Side-chain replacements in a minibinder against a cyclophilin TM1367-like protein

The starting design was a helical minibinder of 70 residues, modelled with its second and third helices lying across strands and loops of a cyclophilin TM1367-like domain-containing protein from Oceanospirillaceae. Nothing here was measured; every structure and outcome is a prediction.

Target sequence: MTLLALHFDEVTIRIALRRTPTAHALLKAVPFESTIQTRGAQVLFDCPIRVTPEDKATNIVQPGDIAFWSDGSCLAIAFGKTPTSQGNEIRLSYPCNICGDALDEVTQLKSVKAGTRVRVEFAEG

Starting binder sequence: SRAEFERVAREALTGNLTASELARAFDRLRQLAEELDQLSSSGRERRKAIIVAVFKKYERQKEAERRRQQ

Backbone model:
């Protein structure tokens, strides 16, 4: 069981990594820090890894999916509708590699504002 | 298989498992969920909720075992 922690100021979201090339690269890149951007009900931040799109890359996600946009090297976590959503779907702007799953409630991210620092590191498991 | 997921989940949530056994159940459930999600998105949200519940139980059990060793 390998877990990471995403520390967003007062909010911490722990994640379990999937067994994918993107997840493996992310595991090797921790710890790192970045700065949050927001687009609708999602947070996104630069992530210092380089991987290619995976066969199952998708722009349709569910709350708690940890998505990586390979062309932009950016992690995204949606907790509700985005500007590109149709109906009840959560739609990201680009197909992303899904690399992990949140173990804490991602609706906590509603309070995280653009410009907040995020630190990504191993969780004490 | 769906039946295996349900069996492992029930055992984890209702049984008296050690932290190590719960950790293995957590890993097994995530593997099974990935396989089931390949076949259909039906039930994906429920399986994620169950996996989180098993993780929370693991945390409680791990802390309880740590305290007994002190």
């Amino acid at each position: 069981m390998t877990l990471l922690a995403l520390h967003f100021d007062e909010v911490t979201i722990r994640i379990a990594l999937r067994r994918t090339p993107t997840a493996h690269a992310l595991l090797k890149a921790v710890p790192f820090e970045s700065t949050i951007q927001t687009r609708g009900a999602q947070v996104l931040f630069d992530c210092p890894i380089r991987v290619t799109p995976e066969d199952k890359a998708t722009n349709i996600v569910q709350p708690g999916d940890i998505a990586f946009w390979s062309d932009g090297s950016c992690l995204a976590i949606a907790f509700g509708k985005t500007p590109t959503s149709q109906g009840n779907e959560i739609r990201l702007s680009y197909p992303c590699n899904i690399c992990g799953d949140a173990l804490d409630e991602v609706t906590q991210l509603k309070s995280v504002k653009a410009g907040t620092r995020v630190r990504v590191e191993f969780a004490e498991g | 298989s769906r039946a295996e997921f349900e069996r492992v989940a029930r055992e984890a949530l209702t049984g008296n498992l050690t932290a190590s056994e719960l950790a293995r159940a957590f890993d097994r459930l995530r593997q099974l969920a990935e396989e089931l999600d390949q076949l259909s998105s039906s039930g994906r949200e429920r399986r994620k909720a169950i996996i989180v519940a098993v993780f929370k139980k693991y945390e409680r059990q791990k802390e309880a075992e740590r305290r007994r060793q002190q």

Binder F26 and F55 covered a largely nonpolar patch around target M1 and L103, with V52 and Y58 at its edges. Nearby, binder R30 formed a salt bridge with target D101, binder R44 and K48 with target D65, binder K56 with target D104, and binder E59 with target R14.

Round 1 made the binder replacement F55D, which appeared to compromise predicted binding severely. The phenylalanine, in helix 3, had rested against target M1, L3, R14 and L103, whereas the variant could not be placed reliably on the target. A short, charged side chain was presumably a poor substitute for a ring covering nonpolar surface.

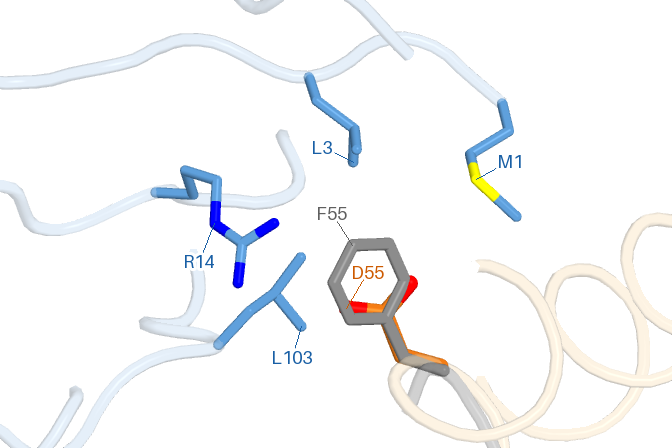
F55D laid onto the earlier pose beside target M1, L3, R14 and L103, with the old side chain gray, the new one orange and target residues blue. Each close-up shows one of several predicted models, with close polar atoms joined by dashes; the description keeps to bonds found in a majority of the models.

Round 2 tried Q38D, computed to be a probable wash. This binder loop position lost its contact with target K56, while the backbone of binder S41 gained a hydrogen bond to target Q62. The changes may have offset each other, and the starting design was retained.

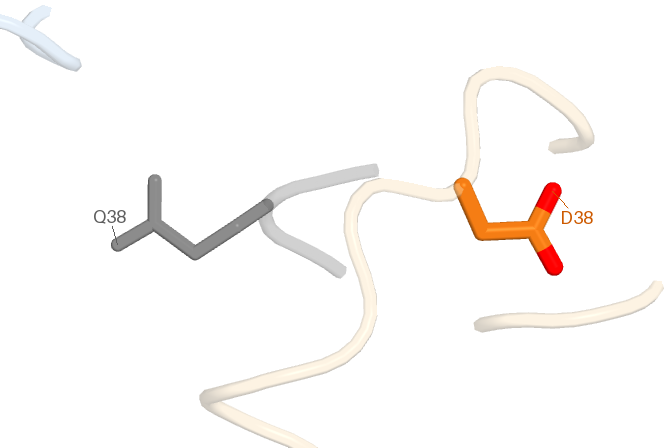
Q38D, with the old binder laid onto the new pose and no target residue close enough to draw.

Round 3 combined A23Y+E34Y+V52W, which, from what the model said, likely diminished binding greatly. Binder A23 had only grazed target M1, binder E34 had grazed target R18 and R19, and binder V52 had leaned on target L103. No dependable binding arrangement remained. The larger aromatic side chains may have crowded the interface, although none was tested alone.

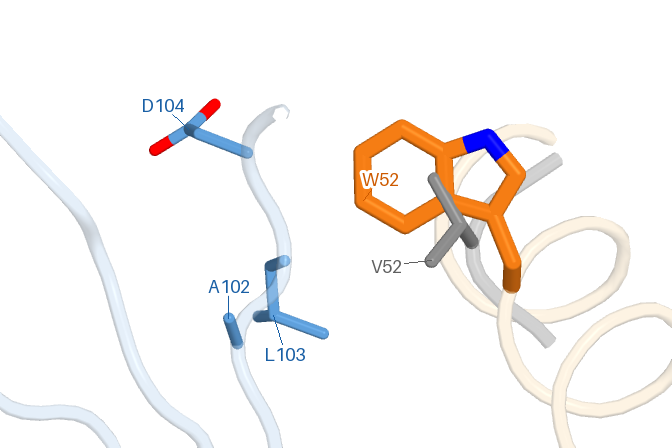
V52W beside target A102, L103 and D104.

Round 4 introduced E45R, which appeared to boost predicted binding. The glutamate in helix 3 had brushed target Q62, and the arginine made similarly faint contact with target Q62 and P63, so contacts explained little. Removing a negative charge near a target region bearing D65 and D101 may have helped. This variant became the best design so far.

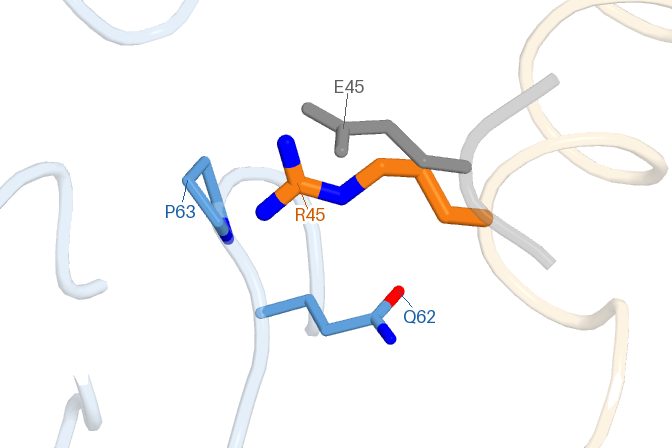
E45R beside target Q62 and P63.

Round 5 tested I51L, a probable impairment in the prediction. Neither side chain at this helix 3 position made lasting contact with the target, which left the loss unexplained. Isoleucine was retained.

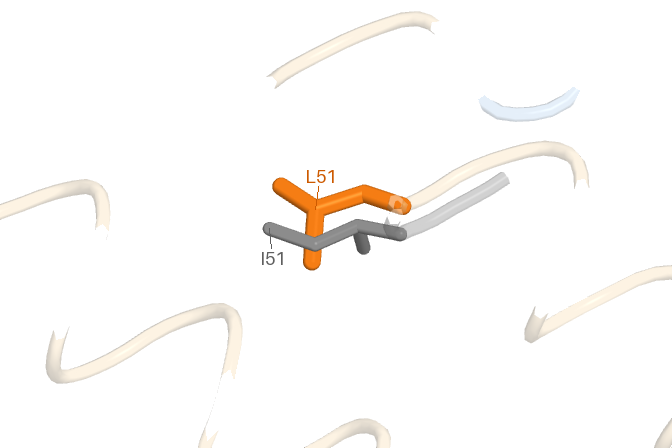
I51L, with no target residue close enough to draw.

Round 6 applied E34W+K62H, which according to the model likely weakened binding. Tryptophan kept the glutamate's packing against target R18 but lost its hydrogen bond to the backbone of target R19. Histidine no longer reached the backbone of target G125, to which the longer lysine had bonded. Either loss could have mattered, and the pair was dropped.

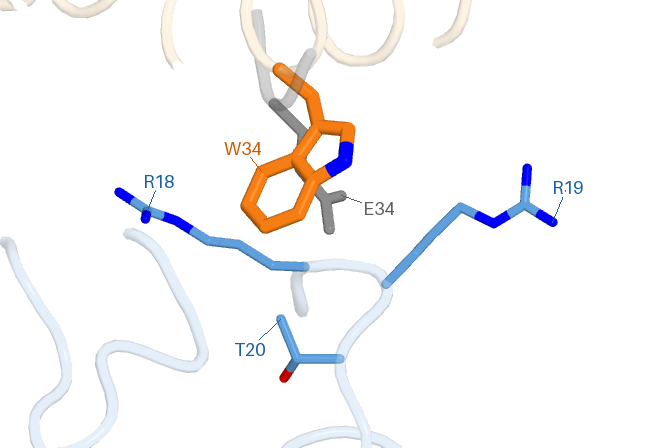
E34W beside target R18, R19 and T20.

Round 7 made R45E+F55N, which appeared to damage predicted binding badly. The variant had no reliable placement and was discarded. It reversed the favorable replacement near target Q62 and also put a small polar amide where the ring had met target M1, L3, R14 and L103. Both changes plausibly contributed.

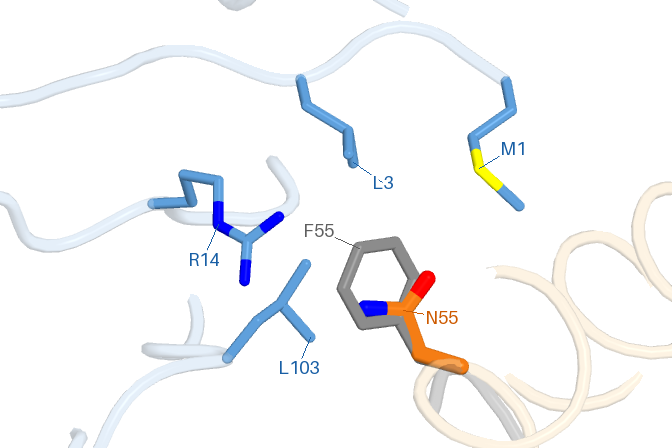
F55N laid onto the earlier pose beside target M1, L3, R14 and L103.

Round 8 tried R45Y, modelled as probably neutral. Tyrosine settled against target Q62, where arginine had only skimmed Q62 and P63. That an uncharged ring did about as well suggested that this position benefited more from losing glutamate than from gaining a positive charge. Arginine stayed.

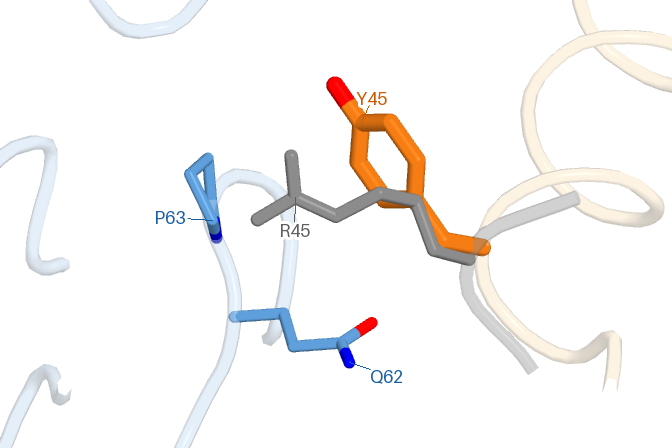
R45Y beside target Q62 and P63.

Round 9 combined F26L+D37Y+K48I, which in the model likely reduced binding sharply. Binder F26 had lain against target M1 and L103, and binder K48 had bonded to the backbone of target P63 and paired with target D65 and D101. Binder D37 had no stable partner. The variant found no trustworthy position, perhaps because nonpolar coverage and charge pairing were cut back together, and it was not kept.

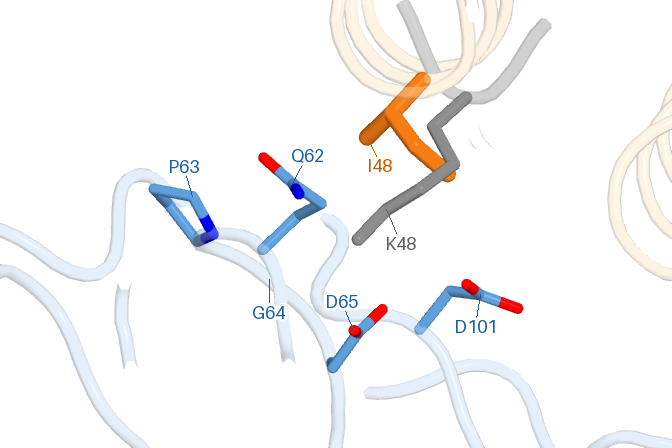
K48I beside target Q62, P63, G64, D65 and D101.

Round 10 introduced D37W+Y58T, which appeared to compromise predicted binding. Tryptophan gave the binder loop new packing against target R18 and I98, but threonine gave up the tyrosine's contact with target M1. Binder D27 also stopped packing against that methionine, and binder E34 lost its bond to target R19. The added contact seemingly did not repay these losses, and neither replacement was adopted.

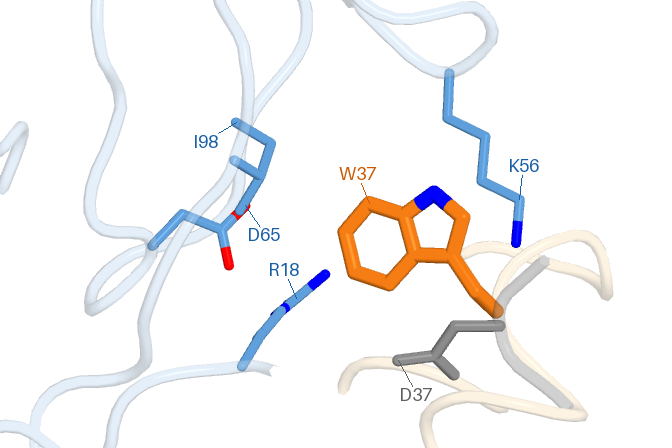
D37W beside target R18, K56, D65 and I98.

Round 11 tested D27E+K48I, computed as a probable impairment. Glutamate still touched target M1 but lacked the aspartate's hydrogen bond to its backbone. Isoleucine lay against target D101 without the lysine's salt bridges to target D65 and D101 or its bond to P63, and binder E34 stopped packing against target R18. A hydrocarbon side chain cannot balance acidic neighbors, which may account for part of the decline. The pair was set aside.

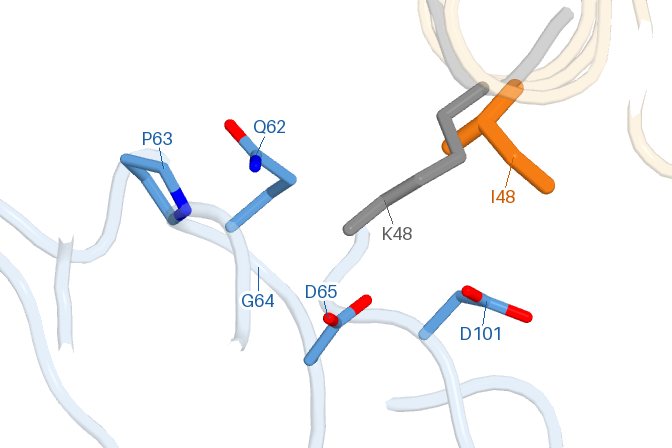
K48I with target Q62, P63, G64, D65 and D101.

Round 12 applied R30Q+S41D, which, from what the model said, likely enhanced binding. In the best design so far, binder R30 had contacted target A16 and the L17 backbone but no longer paired with D101. Glutamine hydrogen-bonded to the target's A16 backbone and to D101, and rested against R18. A neutral amide may suit a site flanked by both charges.

Neither serine nor aspartate at binder position 41 held a steady contact. Elsewhere, binder R45 gained a bond to target Q62, and binder K48 and K62 gained packing against target G64 and G125, respectively, while bonds to the target backbone at R19 and P63 were lost. Both replacements were carried forward, their separate contributions unknown.

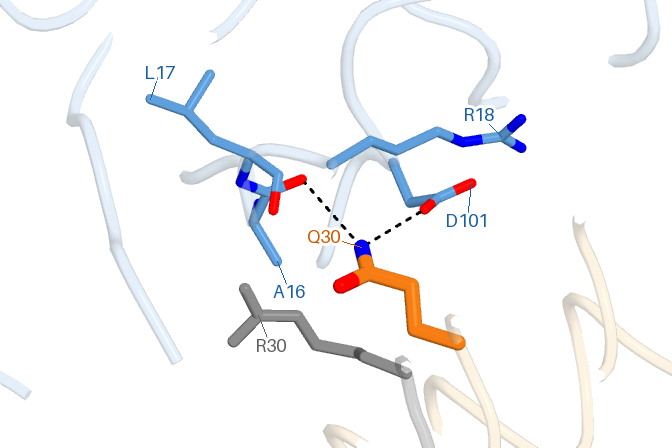
R30Q beside target A16, L17, R18 and D101.

Round 13 made D27W+Q38Y+K48R, which appeared to weaken predicted binding greatly. Tryptophan lay against target R19, abandoning the aspartate's packing and hydrogen bond at target M1, and binder F55 lost contact with target R14. Tyrosine preserved the contact with target K56, arginine preserved the salt bridges to target D65 and D101, and new bonds formed to the target backbone at I60 and P63. Disturbance around the nonpolar patch was therefore a plausible cause, though unproven. The variant was rejected.

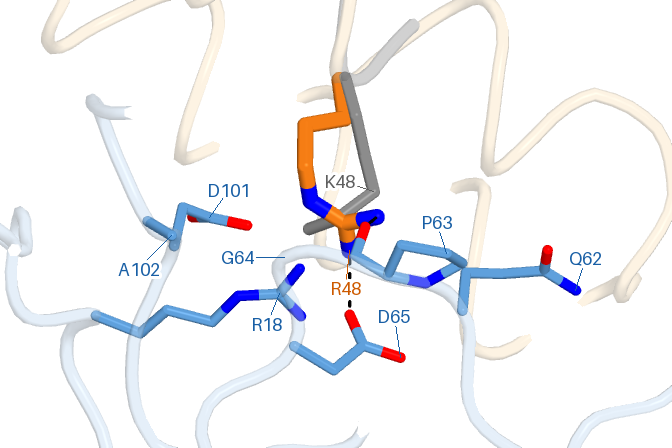
K48R beside target R18, P63, G64, D65 and D101.

Round 14 combined E34D+Q38D+I51L, a probable improvement in the prediction. Binder E34 had by then only skirted the target, whereas the shorter D34 formed a salt bridge with target R18 and a bond from its own backbone to target K56. Binder D38 gave up the glutamine's contact with that lysine, and binder L51 just reached target D101. Binder D41 and Y58 gained hydrogen bonds to target Q62 and G125, respectively, while binder R44 lost its salt bridge to target D65.

Earlier, Q38D alone had been neutral and I51L alone unfavorable. That made the new salt bridge an attractive explanation, but the surrounding design had changed and E34D was not isolated. All three replacements entered the best design so far.

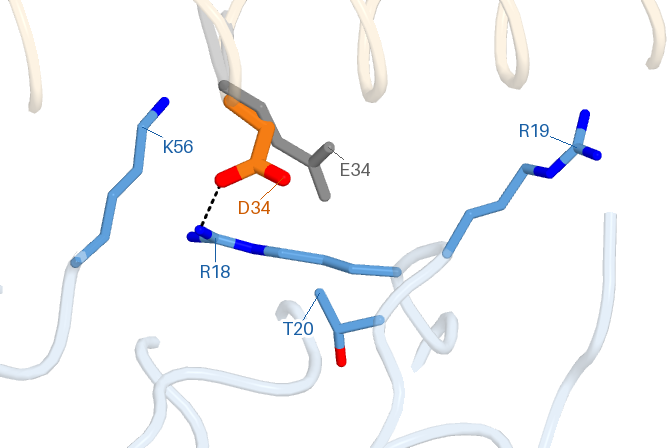
E34D beside target R18, R19, T20 and K56.

Round 15 tried F55E, which according to the model likely diminished binding by a wide margin. Glutamate still touched target M1 and L103 and formed a salt bridge with R14, but it no longer reached L3. Binder Y58 also lost its hold on target G125, and binder K48 its contact with target Q62. Even a matched charge apparently could not substitute for the nonpolar ring, so phenylalanine stayed.

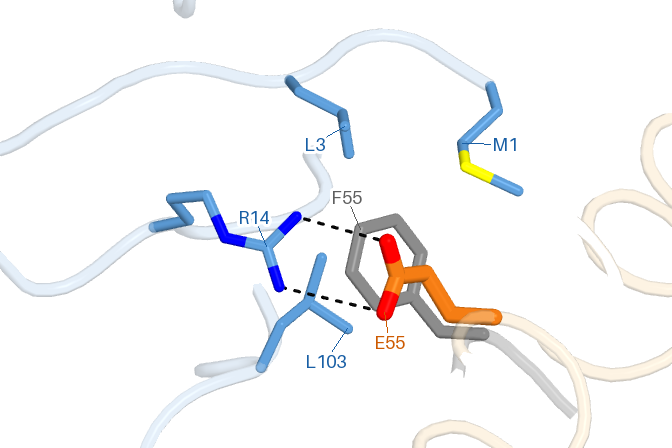
F55E beside target M1, L3, R14 and L103.

Round 16 introduced Y58F, which appeared neutral for predicted binding. Removing the hydroxyl ended the hydrogen bond and packing at target G125, while the ring remained against target M1. The ring thus seemed to be the useful part of this residue. Tyrosine was retained.

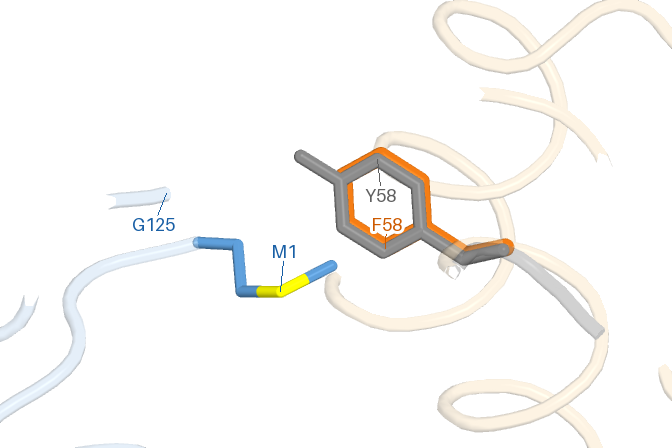
Y58F beside target M1 and G125.

Round 17 tested E11N+D27E+Q30K, computed as a probable large impairment. Binder position 11, in helix 1, had no steady target contact in either form. Binder E27 again lacked the backbone bond to target M1. Lysine at position 30 contacted target A16 and the L17 backbone much as arginine had, giving up the glutamine's hydrogen bonds. Binder D34 traded its links to target R18 and K56 for a bond to the R19 backbone, and binder R44 regained target D65 but sat close to the like-charged R18. Extra positive charge near target R18 may have contributed, and the variant was discarded.

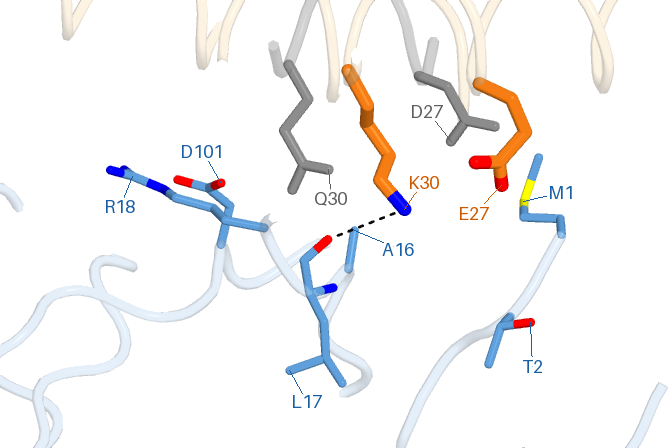
Q30K and D27E beside target M1, T2, A16, L17, R18 and D101.

The best design overall was that of round 14. It carried R30Q+E34D+Q38D+S41D+E45R+I51L, had a confidently modelled interface, and was predicted to bind far better than the starting design.

Final binder sequence: SRAEFERVAREALTGNLTASELARAFDRLQQLADELDDLSDSGRRRRKAILVAVFKKYERQKEAERRRQQ

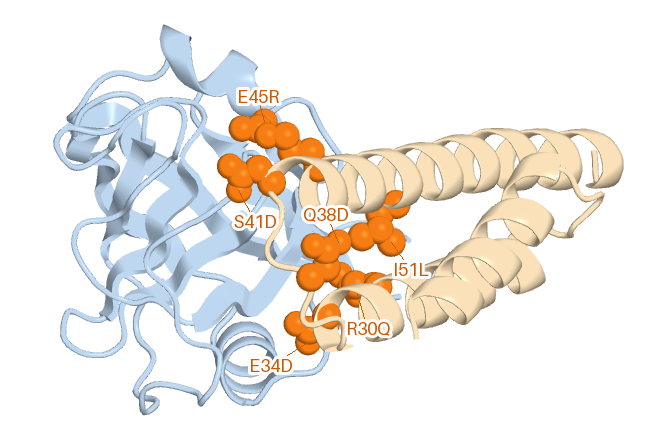
The whole final complex, with the target pale blue, the binder pale orange and side chains that differ from the start as orange spheres.

The predictions favored aromatic cover for the target patch around M1, L3 and L103. The clearest case was phenylalanine at binder position 55, accompanied by F26 and either tyrosine or phenylalanine at 58. Around this core, on evidence from combined replacements, they favored aspartate at binder position 27 for the target M1 backbone, glutamine at 30 for target A16 and D101, aspartate at 34 for target R18, and lysine at 48 for target D65 and D101. Near target Q62, binder position 45 did better with arginine than glutamate, and tyrosine served about as well as arginine. Binder K56 and E59 supplied salt bridges to target D104 and R14 but were never varied, and binder K62 held the target's last residue.

The predictions disfavored acidic or small polar residues at binder position 55, even when a salt bridge was available. They also went against combinations that removed the charge at 48, lengthened the side chain at 27, placed lysine at 30, or added several bulky aromatic residues along the binding face.